User: The target is a YokE-like PH domain-containing protein from Staphylococcus kloosii: MSYYKNDFNVLTTKLGENIEILFSSKGTFNCDGNDRNGSYFFSKTHLYFIRGKDNFAYRIPFKDILSIDRHKKTLSDYLLITYGKNKTAKIVIYNSETLEIINYLINIVNSVENQKSL

The starting binder is a nanobody: QVQLQESGGGLVQAGGSLRLSCAASGHTSSIVAMGWFRQAPGKEREFVGAINWSDGRTSYADSVKDRFTISRDNAKNTVYLEMNNLKPEDTAVYYCAAMVFPGLRPSRPGGYDYWGQGTQVTVSS

This is the structural model for those sequences.
């Protein structure tokens, strides 16, 4: 599975079973200096990261993302995201569709920036 | 999932008081904050105030500060909005809303995942 089942149960308990998720992946998330292994879920409007084992649940609205810096590495790419007021997060995505997910995120952020510019 | 139901709306004369209630049910352990919003005809939905679920800290829009008070009961499933010194410009449909992810601004409606149906408050001059 492209996510941990317990983490999906946390997501659906919070938001309901009818939430539309376009992509999911296992990976790591760091927004506070602590690397956490868990599950990503991507909707049309939000990135969600959940590690149910530690009661950690976090979301970033795509409209809050200011920049995405992609870094190619031997085992997996990582993203450095700036969002909100001076917040950053490091995102590692383990899914075999990693490039598709990265391109989706980049396209969404570019769309938001174009709307703000117009 | 969380279900919200407002009650206590009605007609009140200017200078009067009214208390709204919002009962939460379902997966209420997911709630991290509750907010009150209002919408007058032809206007956008406006933040009124919010209460943090864990520490009880409150915040308010400037237009209602010192007149409105948000509280919650000890059972943690009902939130109140006490409205004092009501004015005709307070006339609106009042909504309660629940936030189930931390770190989002309480004044923004997009941070709230669940909404009540609303209760009408009408303040006559």
């Amino acid at each position: 599975m492209s996510y941990y089942k317990n983490d999906f149960n946390v997501l659906t308990t919070k938001l309901g079973e009818n939430i539309e998720i376009l992509f999911s992946s296992k990976g790591t998330f760091n927004c506070d200096g602590n690397d956490r292994n868990g599950s990503y879920f991507f909707s049309k409007t939000h990135l969600y990261f959940i590690r149910g084992k530690d009661n950690f649940a976090y979301r970033i609205p795509f409209k809050d993302i200011l920049s995405i810096d992609r870094h190619k590495k031997t085992l997996s790419d990582y993203l450095l995201i700036t969002y909100g007021k001076n917040k950053t997060a490091k995102i590692v995505i383990y899914n075999s569709e990693t490039l598709e997910i990265i391109n989706y995120l980049i396209n969404i952020v570019n769309s938001v920036e174009n709307q703000k510019s117009l | 999932q969380v279900q919200l139901q407002e009650s206590g709306g009605g007609l009140v004369q200017a200078g009067g008081s009214l208390r709204l209630s919002c009962a939460a049910s379902g997966h209420t352990s997911s709630i991290v904050a509750m907010g009150w919003f209002r919408q007058a005809p032809g206007k956008e939905r406006e933040f009124v105030g919010a209460i943090n679920w864990s520490d009880g800290r409150t915040s308010y829009a400037d237009s209602v500060k010192d007149r409105f008070t948000i509280s919650r009961d000890n059972a943690k499933n009902t939130v109140y909005l006490e409205m004092n010194n009501l004015k005709p410009e307070d006339t609106a449909v009042y909504y309660c809303a629940a936030m189930v992810f931390p770190g989002l601004r309480p004044s923004r409606p997009g941070g709230y995942d669940y909404w009540g149906q609303g209760t009408q408050v009408t303040v006559s001059s």

Which site are we looking at?

Expert: It takes in the target's helical stretch around Lys14 and Leu15, strand residues including Tyr48 and Phe56 to Arg59, and Lys63, Lys85 and Lys87. All structures and outcomes here come from a prediction model and may not reflect real binding. Nanobody numbering is sequential. Each trial modifies the template, the best design so far, which begins with no reliable pose on the target.

User: The first trial is V100A, in the binder's CDR3, where Val100 has no dependable contacts. Would predicted binding suffer?

Expert: Yes, it would. The pose remains uncertain, so contacts cannot say why.

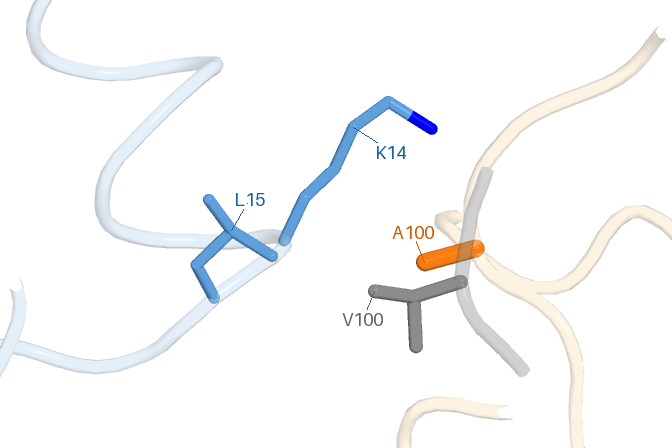
V100A near target Lys14 and Leu15, with the old side chain gray, the new one orange and target residues blue. Throughout, dashed lines are the polar contacts of just the one model drawn; the text goes by what most predictions agree on, which may be fewer bonds.

User: Are F101P, P102F and Y114H, all at CDR3 positions without settled contacts, likely to make the binder stickier?

Expert: No, likely less sticky. No clear pose emerges, and no single swap can be blamed.

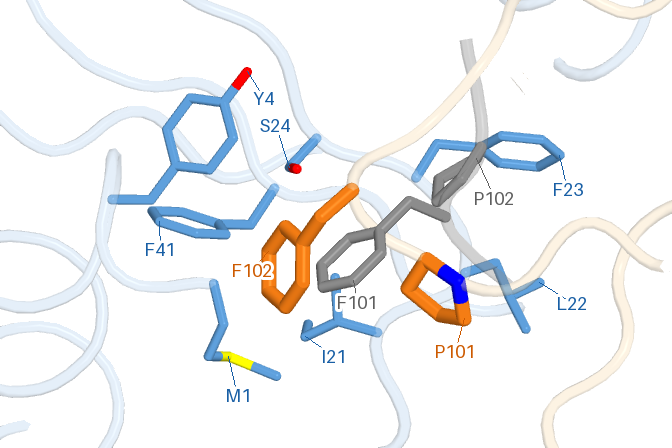
F101P and P102F, with target residues including Tyr4, Phe23 and Phe41.

User: Trp53 in CDR2 has no known partner either. Does W53L enhance predicted binding?

Expert: No, it reduces it, with no reliable pose to explain the loss.

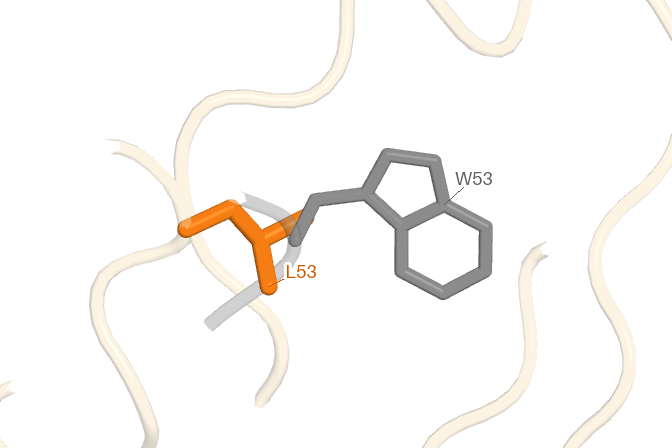
W53L, with no target residue close enough to draw.

User: True or false: V100E, putting a charge at that unplaced valine, strengthens predicted binding.

Expert: False; it gets weaker. The pose is still unresolved, and the starting design remains the template.

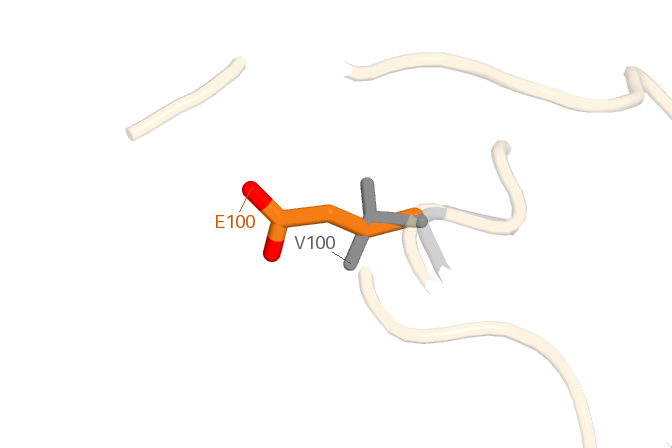
V100E, with no target residue in range.

User: Next are S30D in CDR1 with L104E and R108Y in CDR3, none at an established contact. Would predicted binding suffer?

Expert: No, it would improve, and all three enter the template. A pose now emerges: binder Asp30 forms a salt bridge with target Lys14, and Tyr108 packs against and hydrogen-bonds to target Lys63. Glu104 has no steady partner. A more negative binder plausibly suits this lysine-rich surface, though the swaps cannot be credited separately.

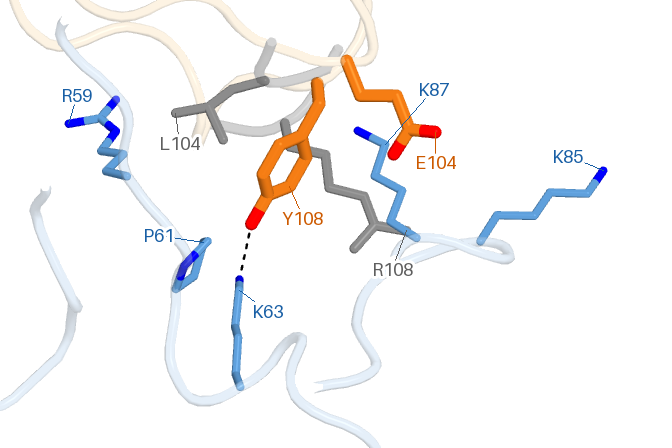
L104E and R108Y, with target Arg59, Pro61, Lys63, Lys85 and Lys87.

User: Binder Pro106 makes no lasting target contact. Is P106S likely to make it stickier?

Expert: Yes, likely stickier, so it is kept. Serine makes no lasting contact either; perhaps removing the proline lets CDR3 settle more easily.

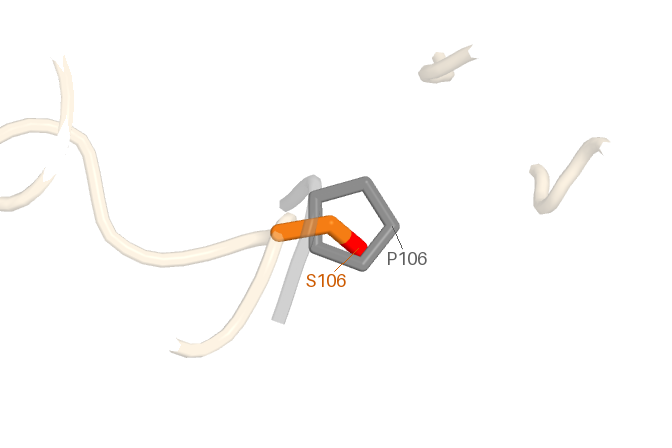
P106S, with no target residue nearby.

User: Binder Tyr114 hydrogen-bonds to the backbone of target Lys14. Does Y114G enhance predicted binding?

Expert: No, it reduces it sharply, and the pose becomes uncertain. Glycine has no side chain to make that bond and may also loosen the base of the loop.

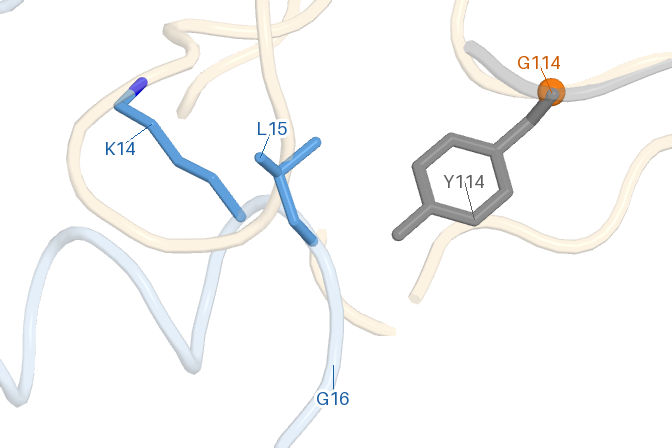
Y114G, with target Lys14, Leu15 and Gly16.

User: Binder Val100 now rests against target Lys14 and bonds to it through the backbone. True or false: V100A strengthens predicted binding here.

Expert: False; it gets much weaker, with no dependable pose. Valine's branched side chain may support the lysine or brace the loop in a way alanine cannot.

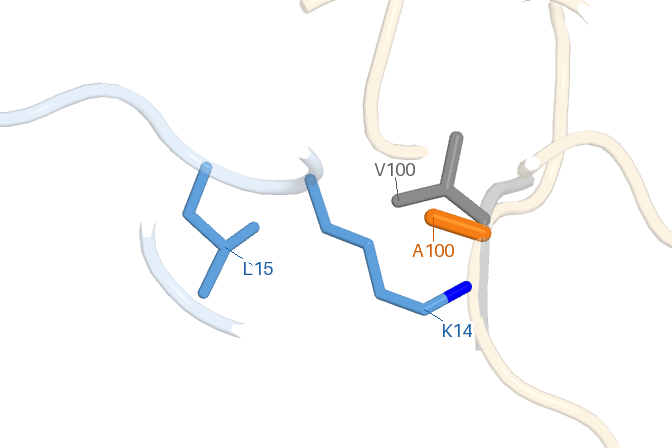
V100A, with target Lys14 and Leu15.

User: Binder Val100 and Tyr114 both engage target Lys14, while Gly103's backbone bonds to target Lys87. With V100F, G103P and Y114V, would predicted binding suffer?

Expert: Yes, severely, and the pose dissolves. Crowding at 100, a stiffer backbone at 103 or the missing hydroxyl at 114 could each contribute.

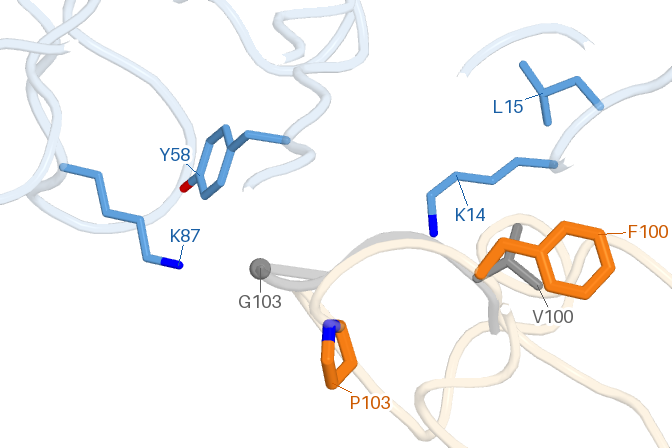
V100F and G103P, with target Lys14, Leu15, Tyr58 and Lys87.

User: Binder Pro102 grazes target Ala57 and Tyr58, Arg105 has no steady partner, and Tyr114 bonds to target Lys14. Are P102V, R105Q and Y114W likely to make it stickier?

Expert: No, likely far less sticky, with no clear pose. Losing Tyr114's hydroxyl is again a suspect, but this trial does not isolate it.

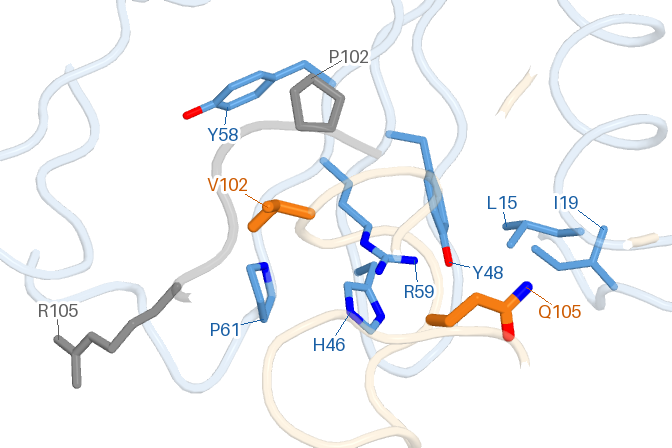
P102V and R105Q, with target residues including Tyr48, Tyr58 and Arg59.

User: Binder Gly111 bonds through its backbone to target Arg59. Does G111E enhance predicted binding?

Expert: No, it is essentially unaltered, so glycine stays. Glu111 keeps the backbone bond but adds no salt bridge. Binder Glu104, which pairs with target Arg59 in the template, switches to Lys87, so contacts seem merely to be traded.

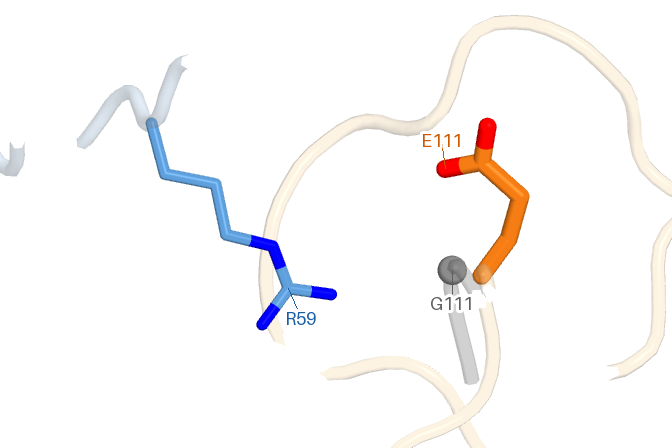
G111E, with target Arg59.

User: Binder Asp113 packs against target Leu15 and forms a salt bridge with Arg59. True or false: D113A strengthens predicted binding.

Expert: False; it gets much weaker, and the binder is no longer reliably placed. That charge pair probably anchors CDR3.

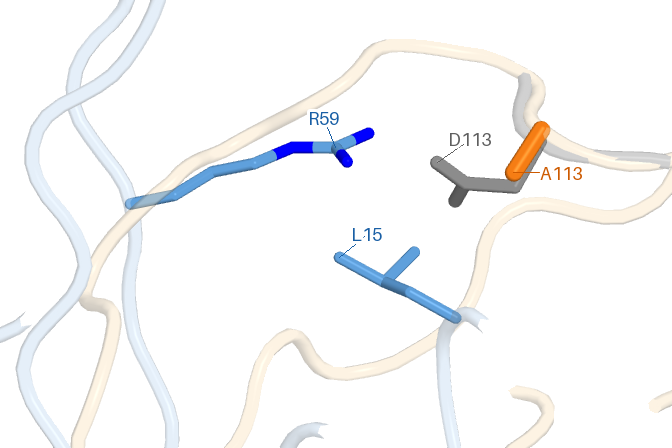
D113A, with target Leu15 and Arg59.

User: Binder Phe101 nestles among target Lys14, Leu15, Tyr48, Ala57, Tyr58 and Arg59. With F101L, would predicted binding suffer?

Expert: Yes, heavily, and the pose is lost. Leucine is hydrophobic too, but probably lacks the broad, flat ring needed to span this pocket between helix and sheet.

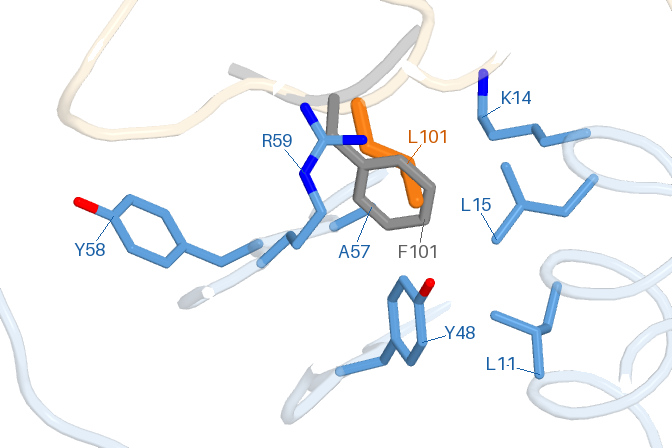
F101L, with target Leu11, Lys14, Leu15, Tyr48 and Ala57 to Arg59.

User: Back to binder Pro102, which only brushes target Ala57 and Tyr58. Is P102L likely to make it stickier?

Expert: Yes, likely much stickier, and it joins the template. Leu102 packs against target Phe56 and Tyr58 and forms backbone-to-backbone hydrogen bonds with Ala57 and Arg59. Unlike proline, leucine has a backbone NH, which probably helps the loop pair with the target strand. Binder Phe101 also reaches target Leu11, while Glu104 loses its salt bridge to Arg59.

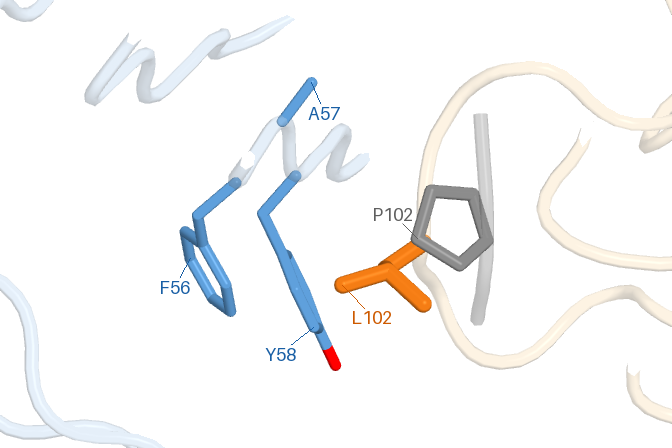
P102L, with target Phe56, Ala57 and Tyr58.

User: With binder Leu102 lying against those two aromatic rings, does L102D enhance predicted binding?

Expert: No, it reduces it greatly and leaves no reliable pose. Aspartate also has a backbone NH, so the side chain evidently matters: a short, charged group likely suits this patch poorly.

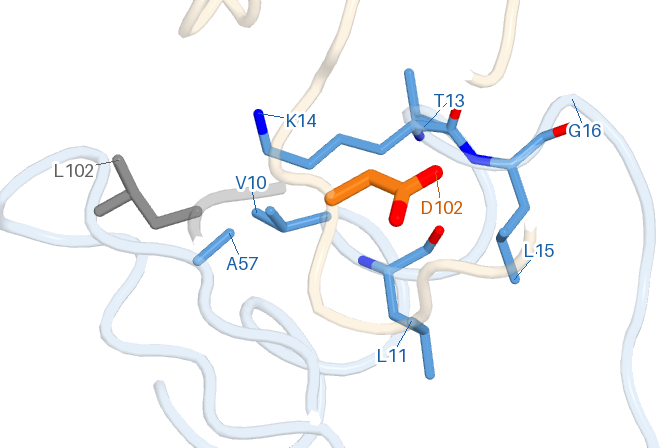
L102D, with target residues including Leu11, Lys14, Leu15 and Ala57.

User: Binder Met99 has no steady target contact. True or false: M99D strengthens predicted binding.

Expert: False; it gets weaker. Asp99 gains a salt bridge with target Arg59, but binder Asp30 loses packing and a backbone bond with target Lys14, and Phe101 slips off target Ile50. Methionine may support the loop from within, or Arg59, already paired with binder Asp113, may gain little from this acid.

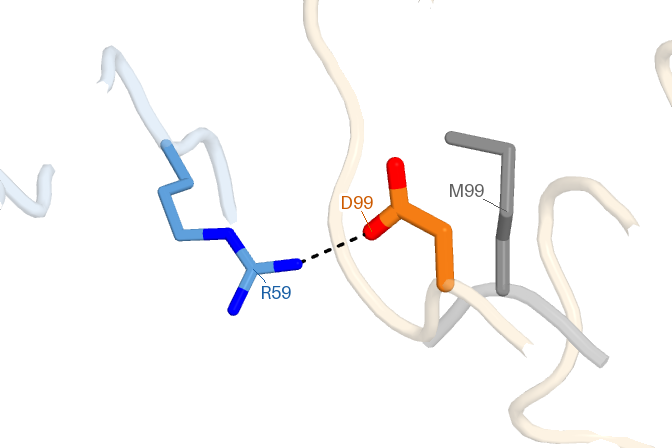
M99D, with target Arg59.

User: Binder Ser107 also lacks a steady partner. With S107D, would predicted binding suffer?

Expert: No, it would improve, and the swap is kept. Asp107 forms a salt bridge with target Lys85, and binder Glu104 regains its bridge to Arg59 and packs against Pro61. These gains apparently outweigh losses that include the backbone bonds from binder Asp30 and Val100 to target Lys14.

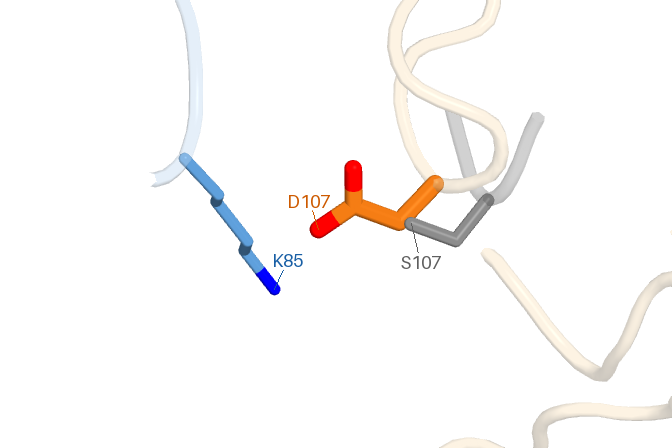
S107D, with target Lys85.

User: In this template, binder Val100 only packs against target Lys14. Is V100A likely to make it stickier?

Expert: No, likely far less sticky. Ala100 still touches Lys14 and even restores the backbone bond, but binder Asp30 loses its salt bridge there, and Tyr114 loses its bond to target Leu15. Valine may help position these neighbors, though contacts only partly explain so large a drop.

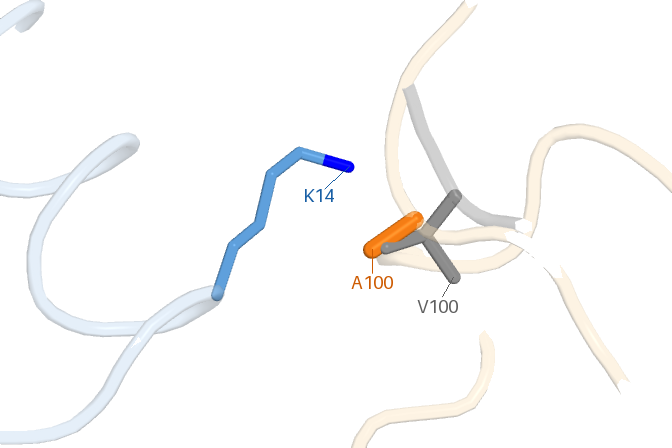
V100A, with target Lys14.

User: Which design comes out best overall?

Expert: The one carrying S30D, P102L, L104E, P106S, S107D and R108Y. It has a confidently modelled interface and is predicted to bind far better than the start: QVQLQESGGGLVQAGGSLRLSCAASGHTSDIVAMGWFRQAPGKEREFVGAINWSDGRTSYADSVKDRFTISRDNAKNTVYLEMNNLKPEDTAVYYCAAMVFLGERSDYPGGYDYWGQGTQVTVSS

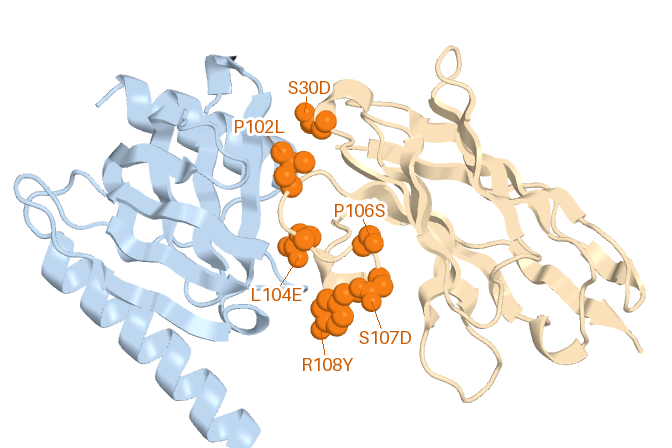
The final complex, target pale blue and binder pale orange, with side chains that differ from the start as orange spheres.

User: What does this target want from a binder?

Expert: The predictions favor a hydrophobic CDR3 core: valine at 100 against target Lys14, phenylalanine at 101 between helix and sheet, and leucine at 102, covering target Phe56 and Tyr58 while its backbone pairs with the strand. They also favor tyrosine at 114, bonding to the target backbone from Lys14 to Gly16, and serine over proline at 106.

Around that core, they favor acids that reach basic target residues: Asp113 for Arg59 and Asp107 for Lys85. Asp30 at target Lys14, Glu104 at Arg59 and Tyr108 at Lys63 fit too, though their benefit is seen only as a group.

Negative charge does not help everywhere: it is predicted to do nothing at 111 and to hurt at 99 and especially 102. The predictions also argue against shrinking Val100, Phe101 or Tyr114, or removing the charge at Asp113.